A nanobody against a Bacillota HPt domain

The surface this nanobody covers is mostly helical, a patch of phenylalanine, methionine, leucine and valine side chains mixed with polar and charged ones. It belongs to an HPt domain-containing protein from Bacillota. All the structures here are computed, and every verdict on binding comes from calculation rather than experiment.

The target sequence, possibly one domain of the protein: MQTFKEIFEAYGADYETTMERFMGSEETYREFLDMLFDDDNLANLGEAIESGNLDMAFEAAHTLKGVAGNMGLKRLYEAVCDMVDPLRRREQRNDYDVLYESVKTEFHEVDKLRQSLKKGERI

The starting nanobody: QVQLVESGGGLVQAGGSLRLSCAASRRLSSIMAMAWFRQAPGKEREFVAKIIIFPDYTTYGDSVKGRFTISRDKGKNTVYLQMDSLKPEDTAVYYCAADDGISLGTGSDVMTYWGQGTQVTVSS

Computed backbone of the complex, before any changes:
Amino acid sequence: MQTFKEIFEAYGADYETTMERFMGSEETYREFLDMLFDDDNLANLGEAIESGNLDMAFEAAHTLKGVAGNMGLKRLYEAVCDMVDPLRRREQRNDYDVLYESVKTEFHEVDKLRQSLKKGERI
Amino acid sequence: QVQLVESGGGLVQAGGSLRLSCAASRRLSSIMAMAWFRQAPGKEREFVAKIIIFPDYTTYGDSVKGRFTISRDKGKNTVYLQMDSLKPEDTAVYYCAADDGISLGTGSDVMTYWGQGTQVTVSS
């Protein structure tokens, strides 16, 4: 059995700075993490990219960036930033689908973290 | 510069209801939290309610829990405070606030943007 801190830091996140935002409540952090996977924001980003709706794509990506950053999910944060920067400028690009696949990959890794935090063991 | 504009304040009898609104004067693409605070004459500013914009997580001050509900319009920069079962003790200037981070703390010092306030008066 591993602690929340051990699992969280093995993922590469900074436990102290993240938990300060959550008033030290690991239970509340887990609730936020569950809500991240109940929301359609990742799917909305994918749909916006497919339809070429850069306004909607920016809104979805920017929301994911804010959540990922505040929850200490640094790998997801960095992948989303790669999308947010050109989307902020509404750049026409042919690689948004590739960037979106990277975001999905990191979102899956966060789901593994989420499951590990529930079970008290990594992976 | 961001401005928050409150509306919906007024005079109401004890036991009544009011709904406050707060709208941003322009889009805040980085806003992650919005909150209501209140200040009665001669008292310190008191936390009322907070909503984290995603995933719509809400918290309430002990004195209003069960009577007040914070909510927002999805896709708009507008937040609401539904105030039910109002008491004379709820009389105060109500302030809308916003911040670009997630913090579950109830201190006013964690909020970056503030409205000018709207008066709520509850008569006995």

Numbering runs sequentially along each chain, with no antibody scheme. In the starting model, CDR1 meets the target's H62, G66 and V67, CDR2 lies over F32, M35 and their neighbors, and CDR3 reaches R21, F22, T28, F32 and N70. All substitutions are in the binder. Each mutant is built from and compared with the reference, the best design so far.

1. What does I52V do in CDR2? Predicted affinity decreases. I52 rests against the target's F32, and with valine there the complex can no longer be modelled reliably. Valine is one carbon shorter, so it may fall short of the aromatic ring.

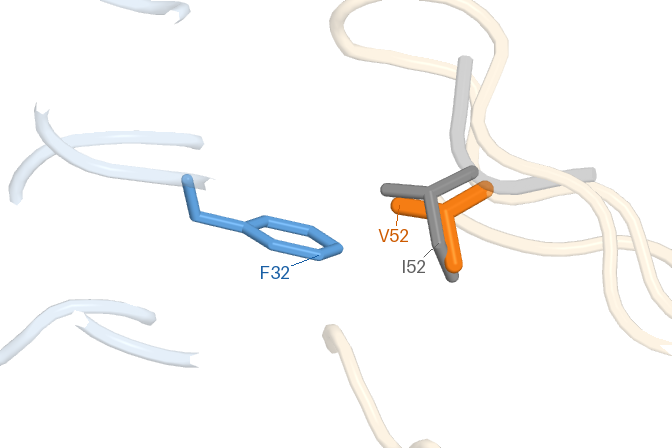
I52V beside the target's F32, with the old side chain in gray, the new one in orange and the target in blue. These views use one predicted model apiece and draw its polar contacts as dashes; a bond that most other predictions lack is treated as absent in the text.

2. How does Y57V, also in CDR2, fare? The modelled interface deteriorates. Y57 lies against the target's F32 and M35, whereas the valine mutant has no dependable placement. A small branched side chain probably cannot cover the surface that a broad ring does.

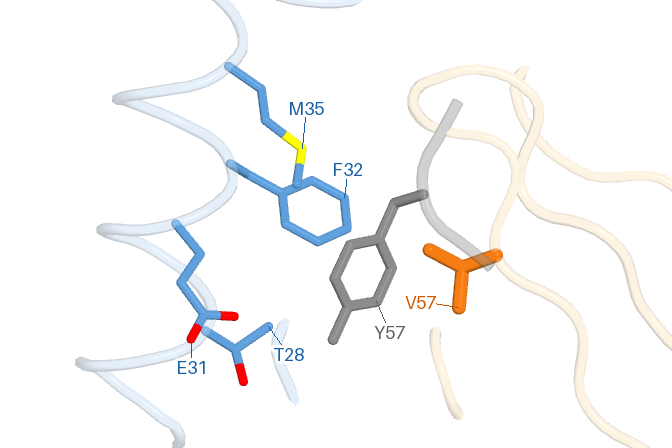
Y57V with the target's T28, E31, F32 and M35.

3. Does D109E in CDR3 make a difference? Predicted affinity stays about the same. Neither aspartate nor glutamate holds a steady contact with the target, so the substitution keeps the charge and adds length at a position outside the interface.

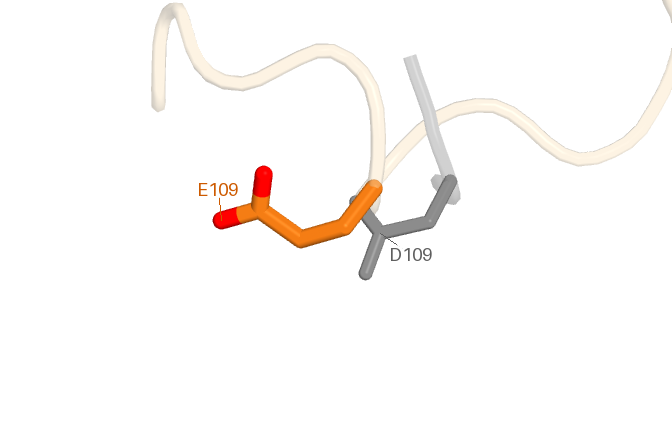
D109E, with no target residue close enough to draw.

4. What about Y57F/L104F, spanning CDR2 and CDR3? The pair lowers predicted affinity. In the reference, Y57 contacts the target's F32 and M35, while L104 sits against F22 and T28 and forms a backbone-to-backbone hydrogen bond with R21. The mutant's position on the target is uncertain. Losing a hydroxyl or fitting in a bulkier ring could be responsible, and this mutant cannot separate the two.

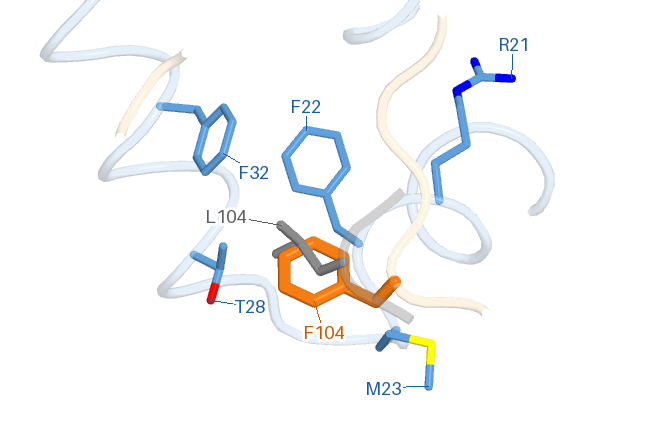
L104F with the target's R21, F22, M23, T28 and F32.

5. What happens with S29D in CDR1? The modelled interface rates about the same. Aspartate keeps the backbone hydrogen bond that S29 makes to the target's H62, leans against that histidine and adds a salt bridge with the target's R88. The cost of stripping water from the charges may cancel what the new pairing offers.

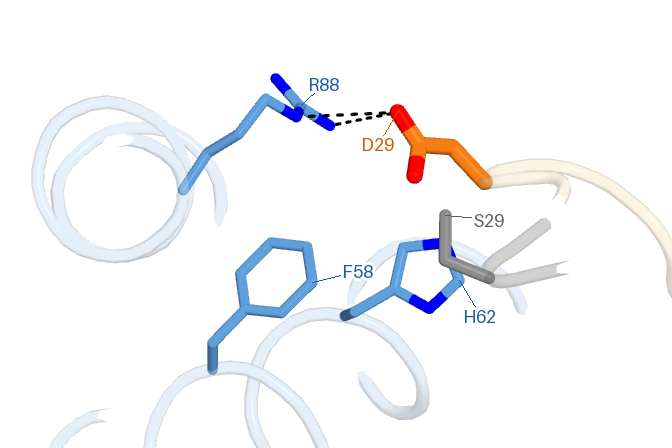
S29D with the target's F58, H62 and R88.

6. How does CDR3 respond to G105L? There is little change in predicted affinity. G105 only grazes the target's M23, whereas leucine settles against it and the binder's L104 picks up M23 too. Leucine and methionine are compatible partners, but this loop residue may be too peripheral for the extra contact to matter.

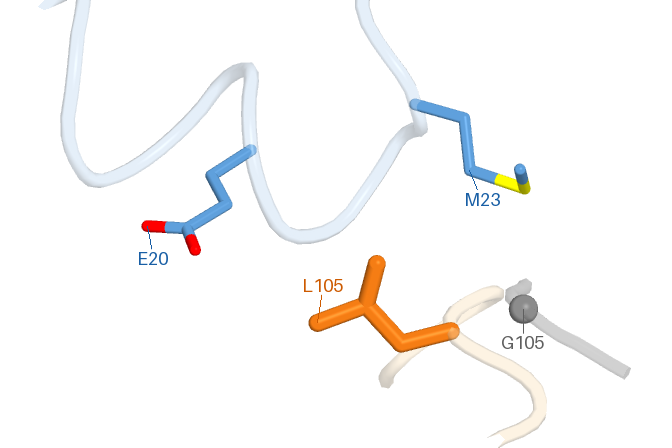
G105L with the target's E20 and M23.

7. And S103N, in the same loop? Predicted affinity increases, and this mutant becomes the reference. S103 brushes the target's R21, and asparagine brushes both E20 and R21. An amide is a reasonable neighbor for charged residues, but such faint contacts do not explain the gain.

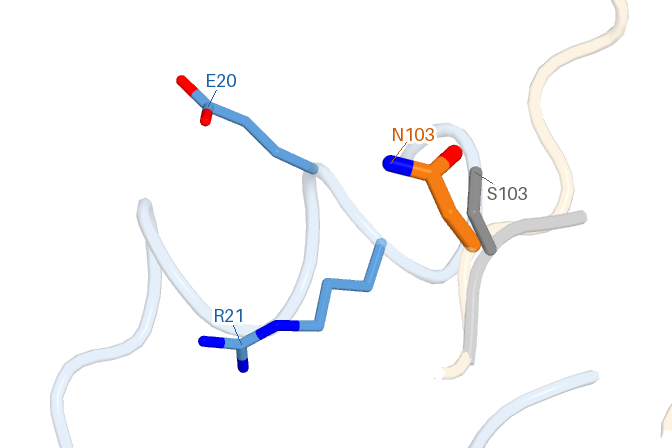
S103N with the target's E20 and R21.

8. What comes of I52P in CDR2? The modelled interface deteriorates sharply. Isoleucine touches the target's F32, but the proline mutant yields no trustworthy arrangement of the two proteins. Like valine, proline has less reach, and it also removes a backbone NH and restricts the chain, which could distort CDR2.

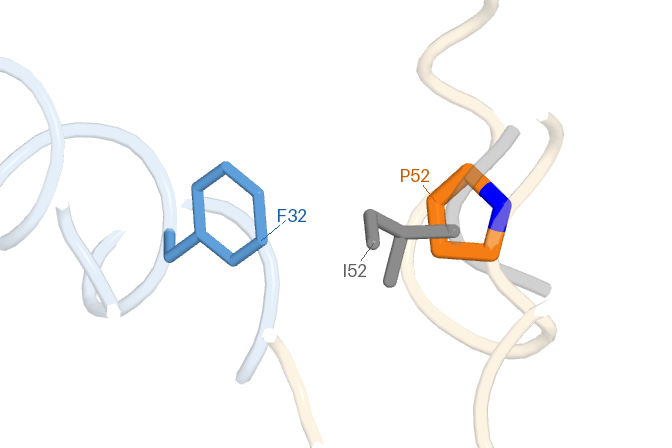
I52P beside the target's F32.

9. Where does I102T take the design? Predicted affinity drops steeply. I102, in CDR3, nestles against the target's F22, F32 and N70 and hydrogen bonds to N70 through its backbone. With threonine, the binder cannot be placed with confidence. The branching is similar, but a smaller side chain bearing a hydroxyl probably suits these aromatic surroundings poorly.

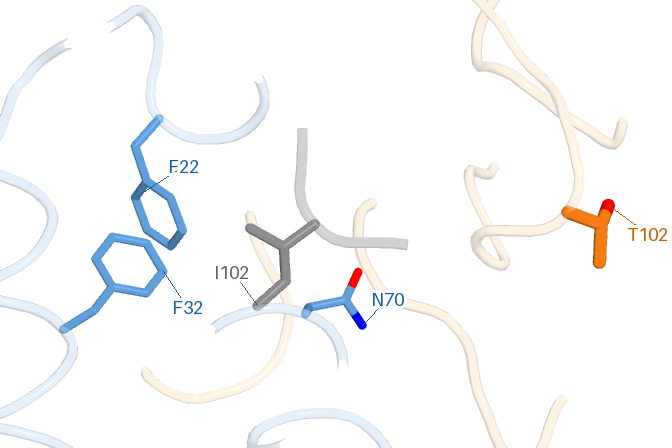
I102T, laid onto the earlier design's pose, with the target's F22, F32 and N70.

10. What is the effect of P55N in CDR2? The modelled interface improves greatly, making this the new reference. P55 contacts the target's F32 and M35, and asparagine keeps only M35. Meanwhile the binder's F54 gains F32, and I102 loses its contacts with F22 and F32. Releasing proline's backbone constraint may let the loop seat F54 better, though the contacts alone do not account for so large a gain.

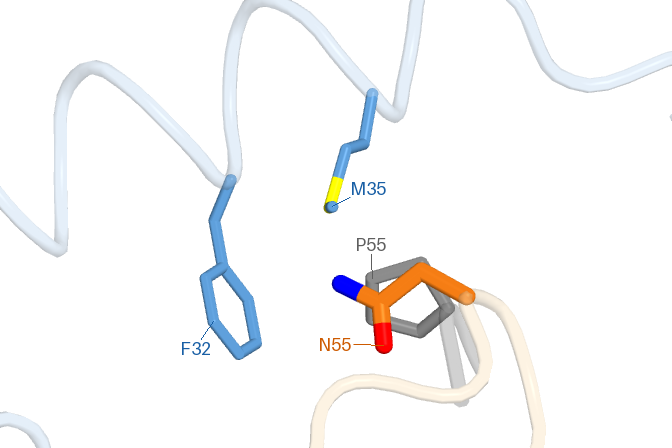
P55N with the target's F32 and M35.

11. How does D56S/D100E turn out? Predicted affinity rises, and both substitutions are carried forward. Position 56, in CDR2, has no steady target contact as either residue. In CDR3, D100 has none either, while the longer glutamate just reaches the target's N70. The binder's M32 loses its contact with the target's V67. Removing a negative charge might help against an acidic target, but the contacts offer little explanation and neither substitution can be credited alone.

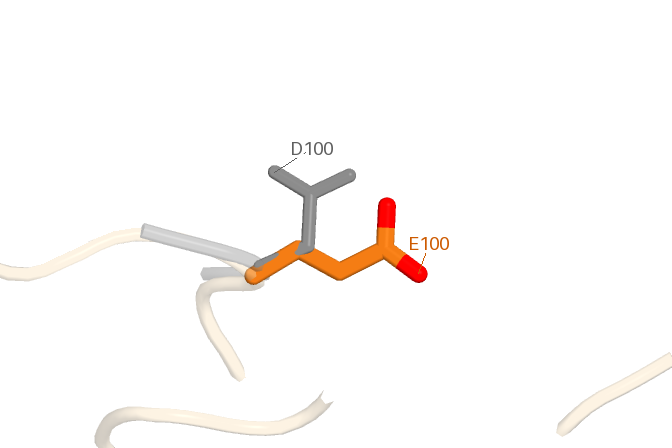
D100E, with no target residue close enough to draw.

12. What does G101E do in CDR3? It makes the modelled interface worse. G101 lightly touches the target's N70, and glutamate adds only a glancing contact with R21, with no salt bridge. The loop may need glycine's flexibility, or may have no good place for a charged side chain here.

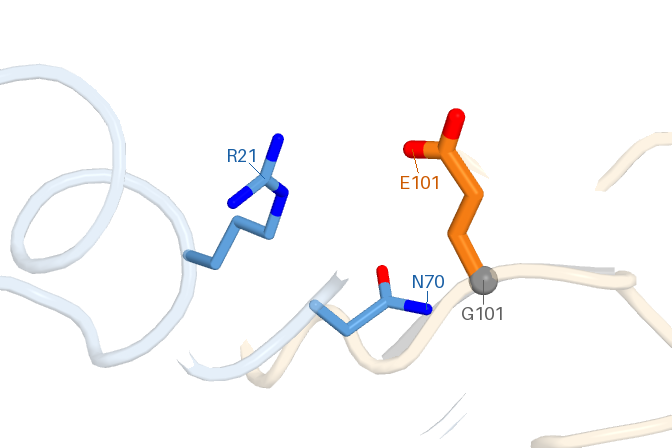
G101E with the target's R21 and N70.

13. What about Y57F on its own? Predicted affinity is essentially unchanged. In the current reference, Y57 lies against the target's T28, E31 and F32. Phenylalanine keeps T28 and F32 and trades E31 for M35. Given the valine result, the ring appears to matter more than the hydroxyl. This also casts suspicion on L104F in mutant 4, although the reference has changed since then.

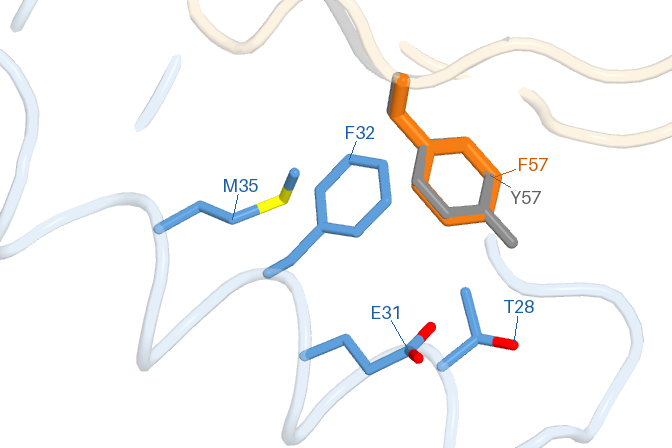
Y57F with the target's T28, E31, F32 and M35.

14. How does I31L/G101E compare with the reference? Predicted affinity falls. Binder position 31, in CDR1, makes no lasting target contact with either side chain, and E101 again skims the target's R21 and N70. The binder's I102 regains the target's F32, but S29 loses both its hydrogen bond and its close contact with H62. Since G101E is unfavorable alone, I31L need not be at fault.

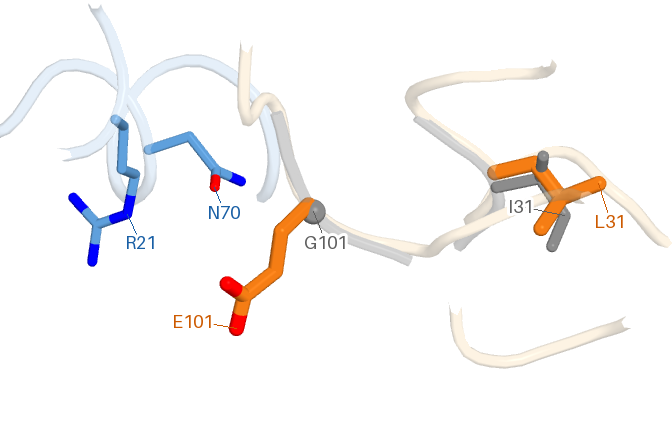
G101E and I31L, with the target's R21 and N70.

15. And G101E/S108E, both in CDR3? The modelled interface deteriorates. Position 108 has no stable target contact as serine or glutamate, and E101 makes the same marginal contacts with the target's R21 and N70. G101E is the likely cause, as it is common to mutants 12, 14 and 15.

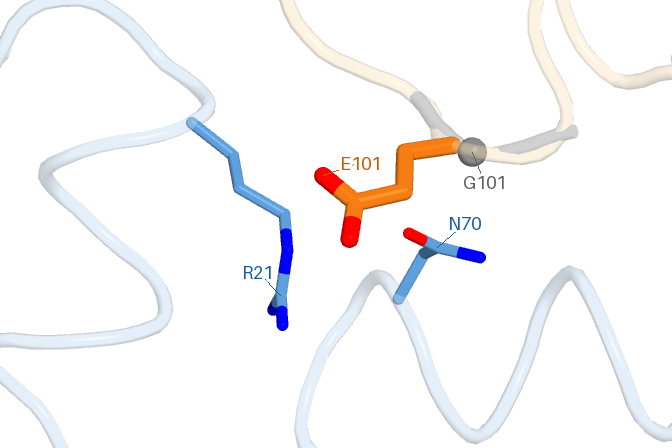
G101E with the target's R21 and N70.

16. What follows from S29F/F54Y, in CDR1 and CDR2? Predicted affinity decreases. S29 now touches the target's E59 and H62 and hydrogen bonds to H62, but phenylalanine keeps only E59. F54 contacts the target's F32, L36, D39 and V67. Tyrosine holds F32 and V67 and adds a hydrogen bond to the F32 backbone, while giving up L36 and D39. The binder's I102 also regains the target's F22. The gains apparently fail to offset the losses, and either substitution could be responsible.

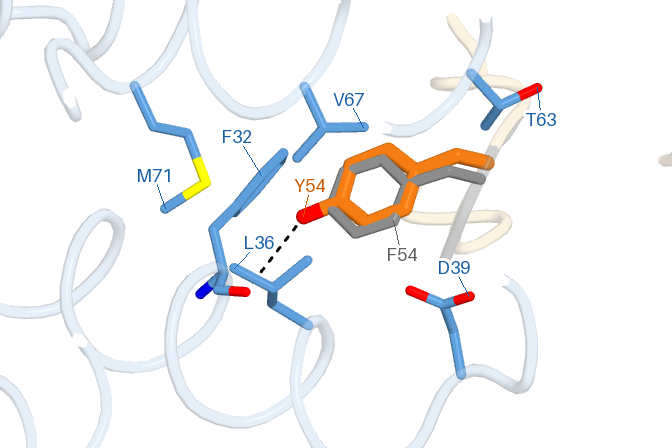
F54Y with the target's F32, L36, D39, T63, V67 and M71.

17. What does F54R do? The modelled interface becomes far worse. Phenylalanine sits among the target's F32, L36, D39 and V67, and the arginine mutant has no reliable bound position. Although D39 could in principle pair with arginine, the other neighbors are hydrophobic, and burying a charge among them is probably costly.

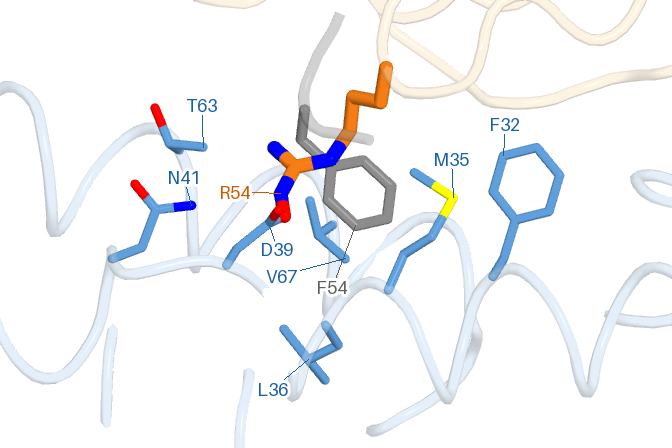
F54R with the target's F32, M35, L36, D39, N41, T63 and V67.

18. How does I52F fare in CDR2? Predicted affinity holds about level, so the reference stands. Phenylalanine contacts the target's F32, as isoleucine does. Elsewhere, the binder's M32 gains V67, Y57 gains M35 and I102 gains F22, while L104 loses the target's F32. Considered with valine and proline, this suggests that position 52 needs enough hydrophobic reach, with no benefit from further bulk.

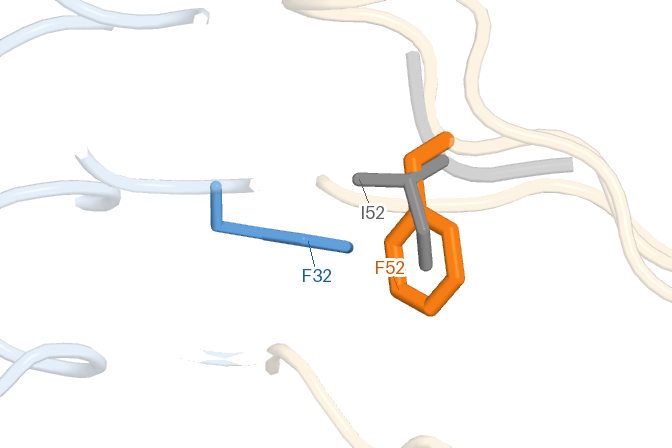
I52F beside the target's F32.

The best design overall is mutant 11, which carries P55N/D56S/D100E/S103N. Its interface is modelled with confidence, and its predicted affinity is far higher than that of the starting nanobody.

Its sequence: QVQLVESGGGLVQAGGSLRLSCAASRRLSSIMAMAWFRQAPGKEREFVAKIIIFNSYTTYGDSVKGRFTISRDKGKNTVYLQMDSLKPEDTAVYYCAADEGINLGTGSDVMTYWGQGTQVTVSS

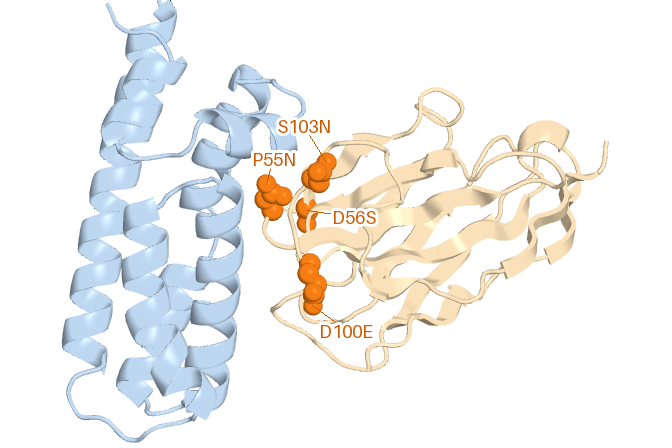
The whole final complex, with the target in pale blue, the binder in pale orange and the side chains that differ from the start as orange spheres.

The predictions favor a binder that surrounds the target's F32 with hydrophobic side chains, here I52, F54, Y57 and L104. They favor isoleucine or phenylalanine at 52, phenylalanine at 54 to reach the target's L36 and V67 as well, and an aromatic ring at 57. Isoleucine is preferred to threonine at 102, and leucine is the safer choice at 104. Around this core, the binder's S29, I102 and L104 hydrogen bond to the target's H62, N70 and R21, respectively. Asparagine is favored at 55 and 103, as is the combination of S56 and E100.

The models argue against shortening the side chains at 52 or 57, and against proline at 52 or 55, arginine at 54 and glutamate in place of G101. Added contacts with the target's M23 or R88 bring no clear predicted benefit.